The binder, a nanobody, covers a surface of a VOC domain-containing protein from Sphingomonas where several strands meet two loops. The strands display nonpolar side chains beside a pair of arginines, while the loops offer mostly small residues and exposed backbone. All structures and binding effects described here are computed, and none is measured.

Target sequence: MAVQLSKPQIDVGMIATDIEHALRFYRDLLGFVEVGEVDLPGICHIRRLQCGETIFRIVVPAAVPDQRAHTGAYDAETGLRYLTLTVTNLAEIVASAQAAGYPVPFPPKELRPGVMSAQIADGQGVTVELMQIEPQP

Starting nanobody: QVQLQESGGGLVEAGGSLRLSCLGSGLGFSRFMMGWFRQAPGKEREFVASISVSGSSTNYADSVKGRFTISRDNAKNTVYLQMSSLKPEDTAVYYCAGVDINDYAVWGQGTQVTVSS

Structure prediction before any mutation:
């Protein structure tokens, strides 16, 4: 039996080691909206962001994980390695990411008429694919 | 919902040892990052120790490093704080607390630890 969603979005959680580094990318660069915080000093610090109707949690455990995510290509190791945002301002976001010093593994390119794609990386193991799709005539 | 109950507190002489337990009742205990806090009379509550959901990572306040050990047994829904080389300054009410993947936080009611000099 398949899931029957009462909320039509997937929410996402990311384990990070540096809350300010993650916020610079997701809140300040990508414009995810901060909608909540849980701070239990010594246990964890959680910032809840919102992108559209999706909740994106950044979780920083105080008991620091021994392993860190690879920062290489999205297919360099198994697991959830990337997100896709379909946007209307792809070129501007990529330019901002590049100016801030984030990797741009795939610069803006038209894959087919009316479809632009790019990839940027958060520097913490996540690739963000940007897609921009123009309405078809 | 998970509910937390501390036990094992009491009176102990300086240099002694004591083991606190925190029993989690309810489904989902293994989903929680867990920790211990303490509050002495007239002071703010302070962090003591924390442990990851699997038990693979721990964190300690500087004041207790080398003397206290946090551990957990998820099969028994229990977190422990083994306290050694106790000092009068360790006298406090000890609370366990946790937070899960859905950022839900829970606190226990506390257990008194008194270290006589």
């Amino acid at each position: 039996m398949a899931v029957q969603l009462s909320k039509p979005q997937i929410d996402v959680g990311m384990i990070a080691t540096d809350i300010e580094h993650a916020l610079r990318f997701y809140r300040d660069l990508l414009g995810f909206v901060e909608v909540g915080e849980v701070d239990l000093p010594g246990i964890c610090h959680i910032r809840r962001l919102q992108c559209g109707e999706t909740i994106f949690r950044i979780v920083v455990p105080a008991a620091v994980p021994d392993q860190r995510a690879h920062t290489g290509a999205y297919d360099a190791e198994t697991g959830l390695r990337y997100l896709t945002l379909t946007v209307t301002n792809l070129a501007e976001i990529v330019a901002s990411a590049q100016a801030a010093g984030y990797p741009v593994p795939f610069p803006p390119k038209e894959l087919r008429p009316g479809v632009m794609s790019a990839q940027i990386a958060d520097g913490q193991g996540v690739t963000v694919e940007l897609m921009q799709i123009e309405p078809q005539p | 919902q998970v509910q937390l109950q501390e036990s094992g507190g009491g009176l102990v002489e300086a240099g002694g040892s004591l083991r606190l337990s925190c029993l989690g009742s309810g489904l989902g205990f293994s989903r929680f990052m867990m920790g211990w806090f303490r509050q002495a009379p007239g002071k703010e509550r302070e962090f003591v120790a924390s442990i990851s959901v699997s038990g693979s990572s721990t964190n300690y306040a500087d004041s207790v490093k080398g003397r206290f050990t946090i551990s957990r047994d998820n099969a028994k829904n229990t977190v422990y704080l083994q306290m050694s080389s106790l000092k009068p300054e360790d006298t406090a009410v000890y609370y366990c607390a946790g937070v899960d993947i859905n950022d839900y936080a829970v606190w226990g009611q506390g257990t008194q630890v008194t270290v006589s000099s």

Numbering is sequential along each chain and follows no antibody scheme. Every change is in the binder, and each mutant is compared with the baseline, the best design so far.

## Mutant 1: V99T

Val99 in CDR3 packs against the target's Leu40 and Cys44. Binding is evaluated for V99T, which is predicted to hurt it. The mutant has no reliable pose, possibly because a hydroxyl in place of a methyl suits this nonpolar patch poorly.

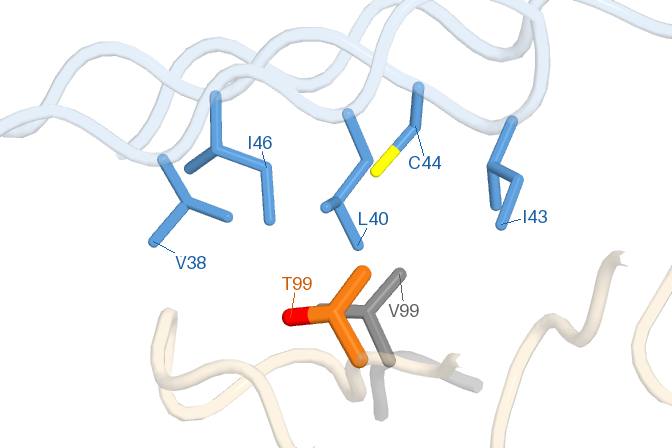
V99T near target Leu40 and Cys44, with the old side chain gray, the new one orange and target residues blue. Each close-up shows one of several predicted models, with close polar atoms joined by dashes; the description keeps to bonds found in a majority of the models.

## Mutant 2: N102D

Asn102 in CDR3 hydrogen-bonds to target Arg57. N102D improves predicted binding and becomes the baseline. Asp102 only grazes Arg57, so direct contacts do not explain the gain, although a negative charge near the arginines may help.

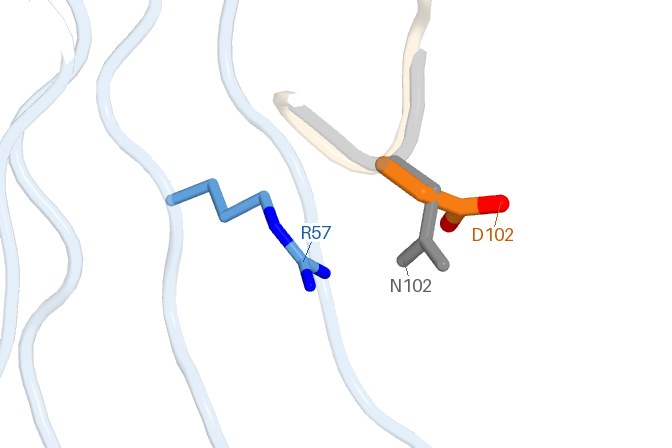
N102D beside target Arg57.

## Mutant 3: R31N

Arg31 in CDR1 makes no stable contact with the target. In the model, R31N seems not to matter for binding and is not kept. Asn31 also stays clear of the interface, and the binder's Asp103 loses its contact with target Val38 at no evident cost.

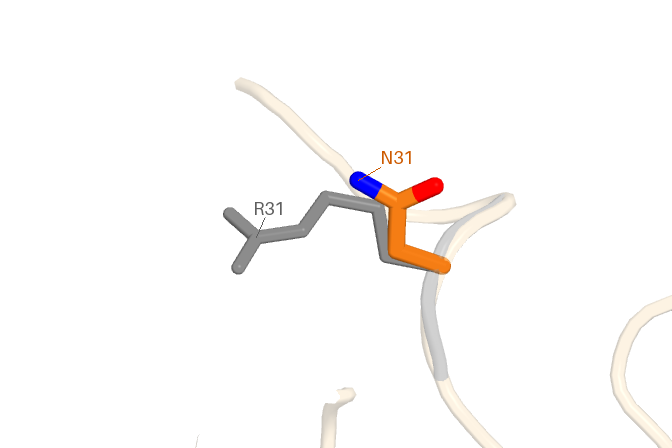
R31N, with no target residue close enough to draw.

## Mutant 4: M34F

Met34 in CDR1 has only marginal contact with target Ile43. On evaluation, M34F is predicted to hurt binding. Phe34 remains peripheral, and the binder's Ile101 gains packing on target Val59, but its Asp103 loses both packing on Ile46 and the salt bridge to Arg57. The bulkier ring may displace CDR3 indirectly.

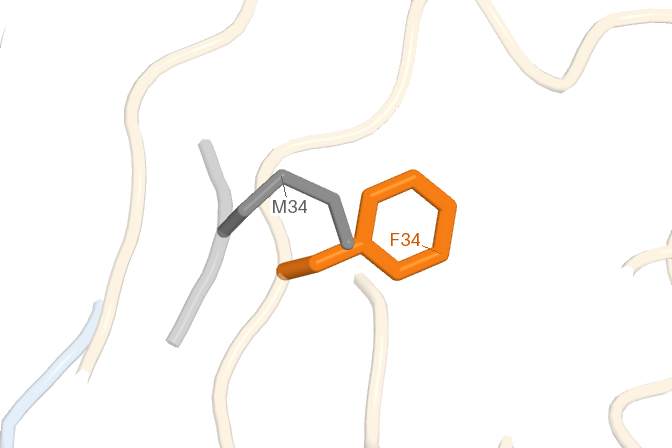
M34F, with no target residue within drawing range.

## Mutant 5: T58V

Thr58 in CDR2 lies at the fringe of the interface, near target Ala63. T58V has essentially no effect on predicted binding and is dropped. Val58 is equally remote, though the neighboring Asn59 loses its hydrogen bond to the backbone of target Gly42.

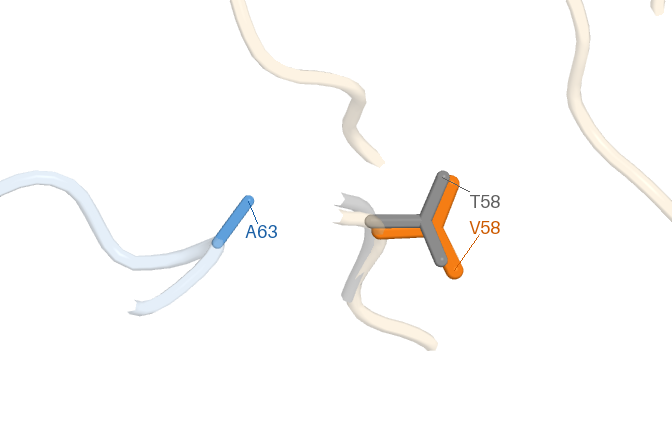
T58V near target Ala63.

## Mutant 6: I101T/A105I

In CDR3, Ile101 brushes target Arg57 and Ala105 brushes target Leu40. I101T/A105I seems to help binding in the model, and both changes enter the baseline. Thr101 forms a backbone hydrogen bond to Arg57, Ile105 packs against target Val38, and the binder's Phe37 now reaches Leu40. Either the polar contact or the added nonpolar coverage could be responsible, since neither change is tested alone.

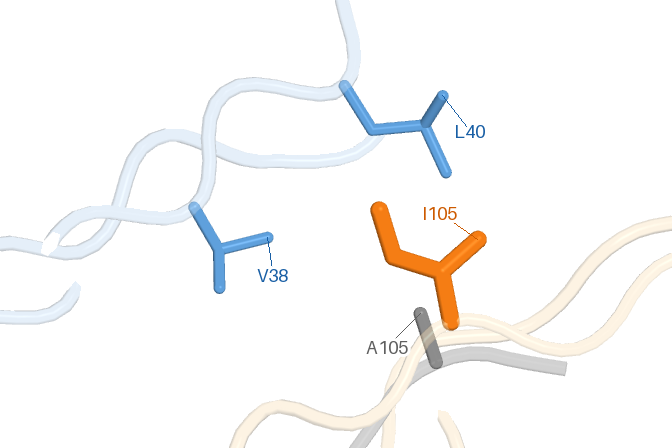
A105I beside target Val38 and Leu40.

## Mutant 7: D103E

Asp103 in CDR3 packs against target Val38 and Ile46 and forms salt bridges with Arg48 and Arg57. Evaluation of D103E predicts that it helps binding, and it is carried forward. Glu103 retains these contacts and also packs along both arginines. The extra methylene probably lets the same charge fit more closely.

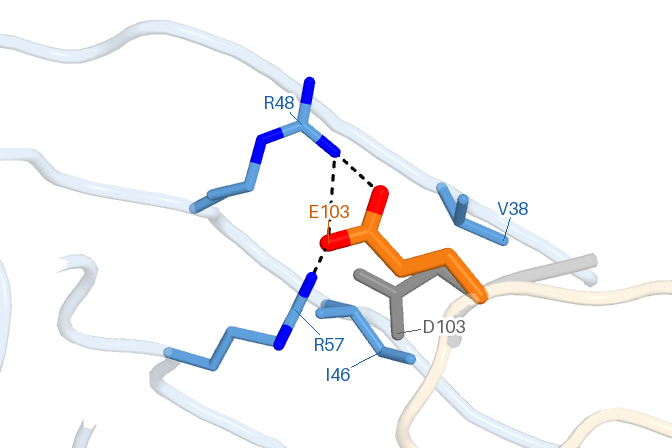
D103E among target Val38, Ile46, Arg48 and Arg57.

## Mutant 8: M33V

Met33 in CDR1 rests on target Cys44 and Pro61. M33V greatly weakens predicted binding. No trustworthy pose emerges, and a short, branched valine may be unable to span the space that methionine fills.

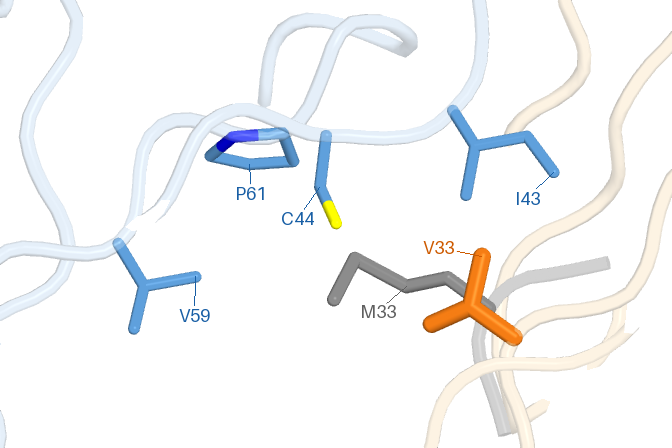
M33V near target Cys44 and Pro61.

## Mutant 9: I51P

Ile51 in CDR2 makes little contact with target Ala63. I51P seems to hurt modelled binding severely. Pro51 is just as peripheral, but the binder's Met33 loses target Pro61 and its Val99 loses Cys44. Proline lacks a backbone NH and restricts the chain, so it likely distorts the scaffold supporting these contacts.

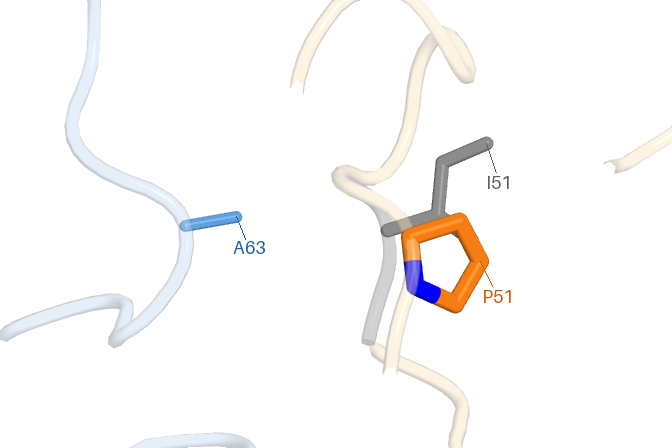
I51P near target Ala63.

## Mutant 10: D102N

In the current baseline, Asp102 forms a salt bridge with target Arg57. The reversion D102N is predicted neither to help nor to hurt binding, so Asp102 stays. Asn102 hardly reaches Arg57. The earlier advantage of aspartate appears to depend on context, perhaps fading once Glu103 engages both arginines closely.

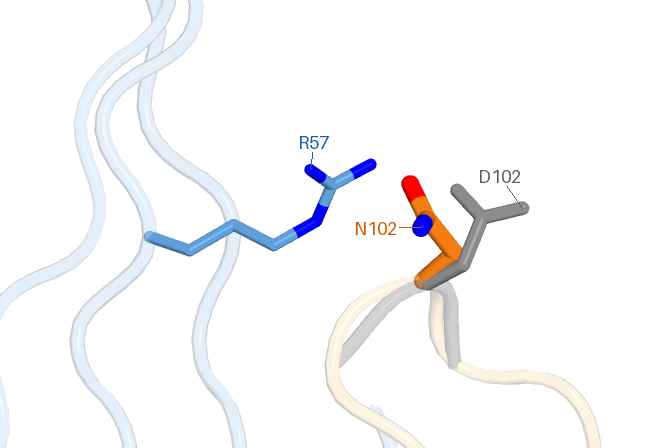
D102N beside target Arg57.

## Mutant 11: E103Q

Glu103 packs against target Val38, Ile46, Arg48 and Arg57 and pairs with the charges of both arginines. E103Q weakens predicted binding. Gln103 keeps the packing except on Arg57, but forms neither salt bridge. Because the two side chains are similar in size, the loss points to charge.

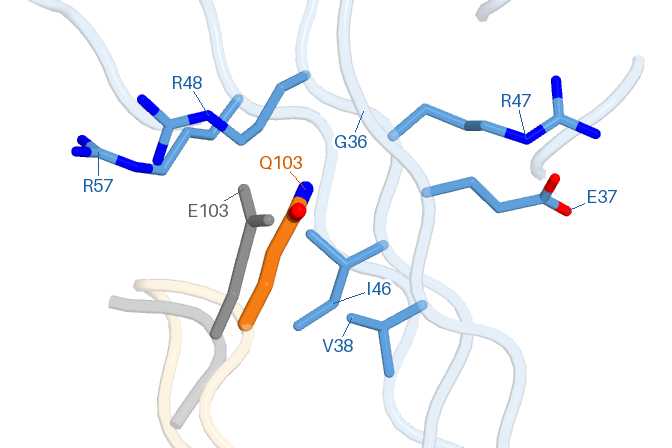
E103Q among target Val38, Ile46, Arg48 and Arg57.

## Mutant 12: E103R

E103R replaces the same doubly salt-bridged glutamate with a positive residue. The change seems to hurt binding in the model. Arg103 packs only against target Arg48, where like charges probably repel. The binder's Asp102 gains a salt bridge to Arg48 and its Val99 reaches target Ile43, but these do not compensate.

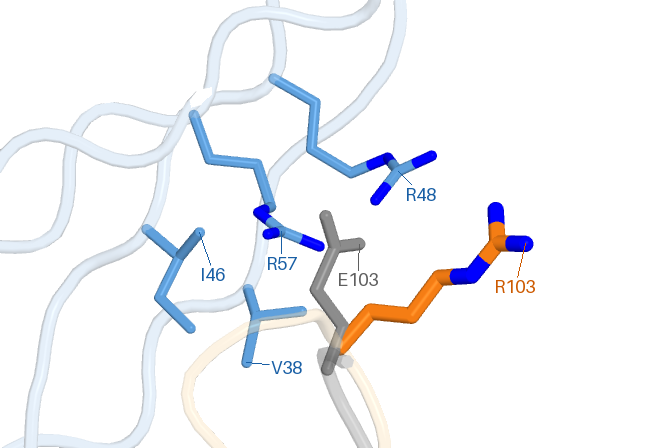
E103R near target Arg48 and Arg57.

## Mutant 13: I51L

Ile51 sits at the edge of contact with target Ala63. Binding is evaluated for I51L, which is predicted to leave it about the same, and the change is not retained. Leu51 also only skims Ala63. Unlike proline, leucine presumably preserves the local backbone.

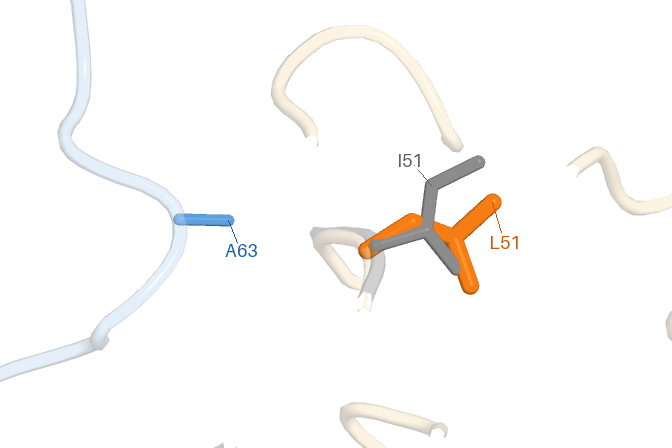
I51L near target Ala63.

## Mutant 14: S52R

Ser52 in CDR2 scarcely contacts target Ala63. S52R sharply weakens predicted binding. Arg52 packs against target Pro61, Ala63 and Pro65, hydrogen-bonds to the Ala63 backbone and forms a salt bridge with Asp66. Elsewhere, the binder's Phe37 and Trp107 both lose target Leu40, although Ile105 gains it. The long side chain may lever the framework away from that residue.

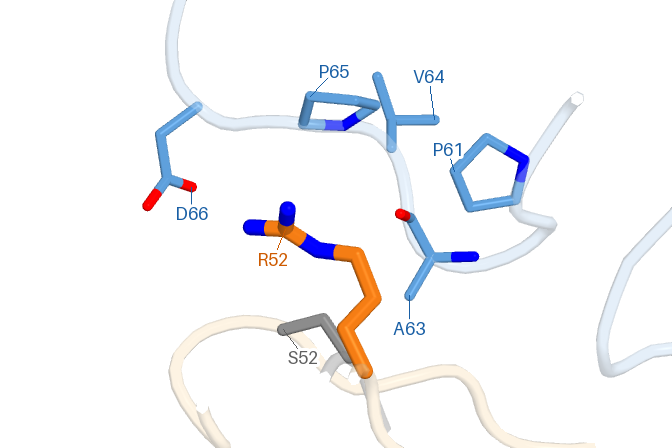
S52R beside target Pro61, Ala63, Pro65 and Asp66.

## Mutant 15: S57W

The binder's Ser57, in CDR2, packs against target Ala63 and hydrogen-bonds to the Val64 backbone. S57W seems to hurt predicted binding badly. Trp57 lies along the target loop from Ala63 to Asp66 but lacks the hydrogen bond. That loss, together with the ring's bulk, probably outweighs the broader contact.

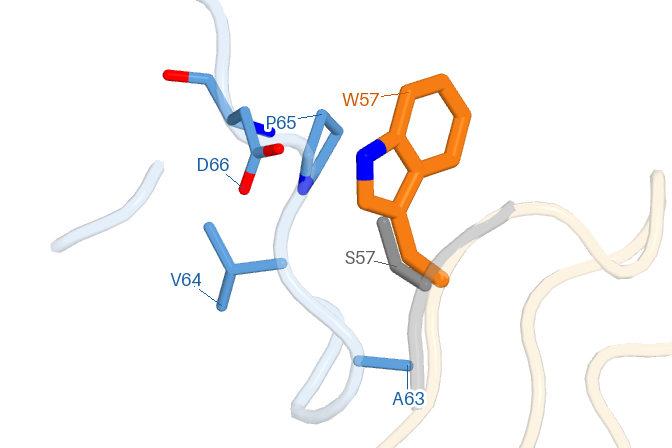
S57W along target Ala63, Val64, Pro65 and Asp66.

## Mutant 16: S57N

S57N alters the same serine, which contacts target Ala63 and the Val64 backbone. Evaluation predicts neither help nor harm, and serine stays. Asn57 preserves both contacts, adds packing on Val64 and hydrogen-bonds to target Asp66. A compact side chain that keeps the backbone bond appears sufficient.

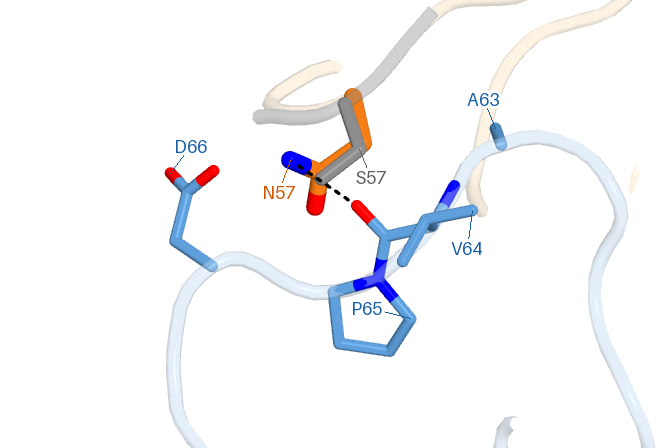
S57N beside target Ala63, Val64 and Asp66.

## Mutant 17: V99I

Val99 packs against target Leu40 and Cys44. V99I improves predicted binding and joins the baseline. Ile99 keeps Leu40 and trades Cys44 for Val38 and Ile46, while the binder's Ile105 also reaches Leu40. The added carbon likely fills the nonpolar patch better, consistent with the poor result for threonine.

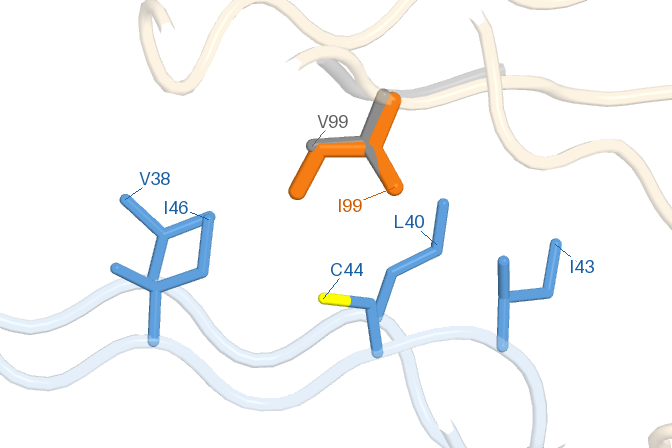
V99I among target Val38, Leu40, Cys44 and Ile46.

## Mutant 18: G35E/I99V

Gly35 in CDR1 is barely in contact with target Ile43, and Ile99 packs against Val38, Leu40 and Ile46. G35E/I99V seems to hurt modelled binding severely. The mutant yields no dependable pose. Since earlier baselines accommodate Val99, a crowded, charged Glu35 is the likelier main cause, although G35E is not tested alone.

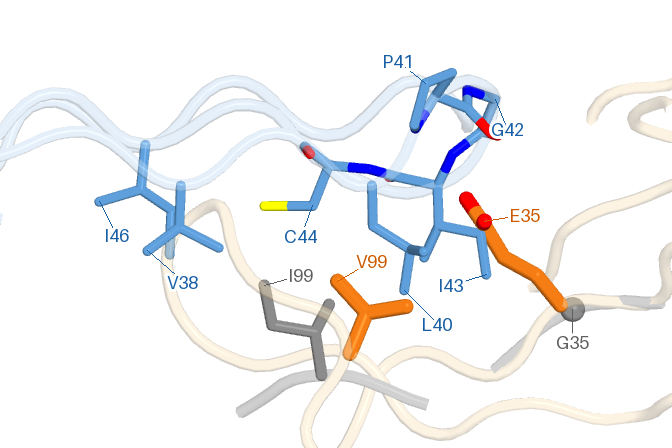
G35E/I99V laid onto the baseline's pose, near target Val38, Leu40, Ile43 and Ile46.

## Final design and target preferences

The best design is mutant 17, which carries V99I/I101T/N102D/D103E/A105I, all in CDR3. It is predicted to bind far better than the starting nanobody, with a confidently modelled interface.

Final sequence: QVQLQESGGGLVEAGGSLRLSCLGSGLGFSRFMMGWFRQAPGKEREFVASISVSGSSTNYADSVKGRFTISRDNAKNTVYLQMSSLKPEDTAVYYCAGIDTDEYIVWGQGTQVTVSS

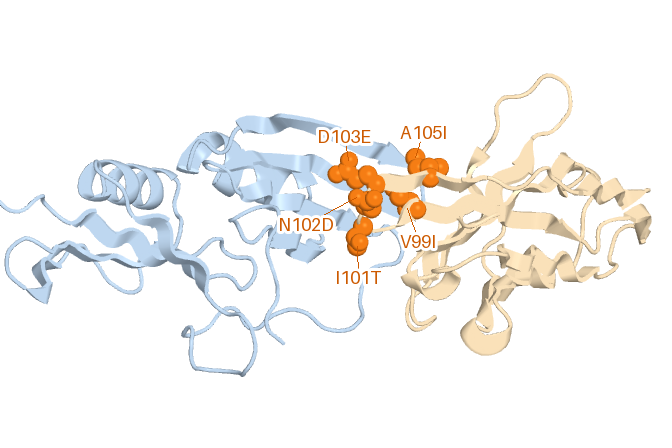
The final complex, with the target pale blue, the binder pale orange and side chains that differ from the start as orange spheres.

The predictions favor nonpolar coverage of target Val38, Leu40 and Ile46, shared among the binder's Ile99, Ile105, Phe37 and Trp107. At binder position 99, isoleucine outperforms valine, and threonine does worse than valine. Target Arg48 and Arg57 call for an acid at position 103, preferably glutamate, while a second acid at 102 appears dispensable once that glutamate is present.

Against the target's loops, the predictions favor the long, flexible Met33 on Cys44 and Pro61, a small residue at binder position 52, and serine or asparagine at 57 to bond with the Val64 backbone. The binder's Phe47, Ser50 and Asn59 complete the interface around target Gly42, though they are not varied. The predictions disfavor a neutral or positive residue at 103, proline at 51, added bulk at 34 and probably a charge at 35. They also disfavor large side chains at 52 and 57, even when these make more contacts.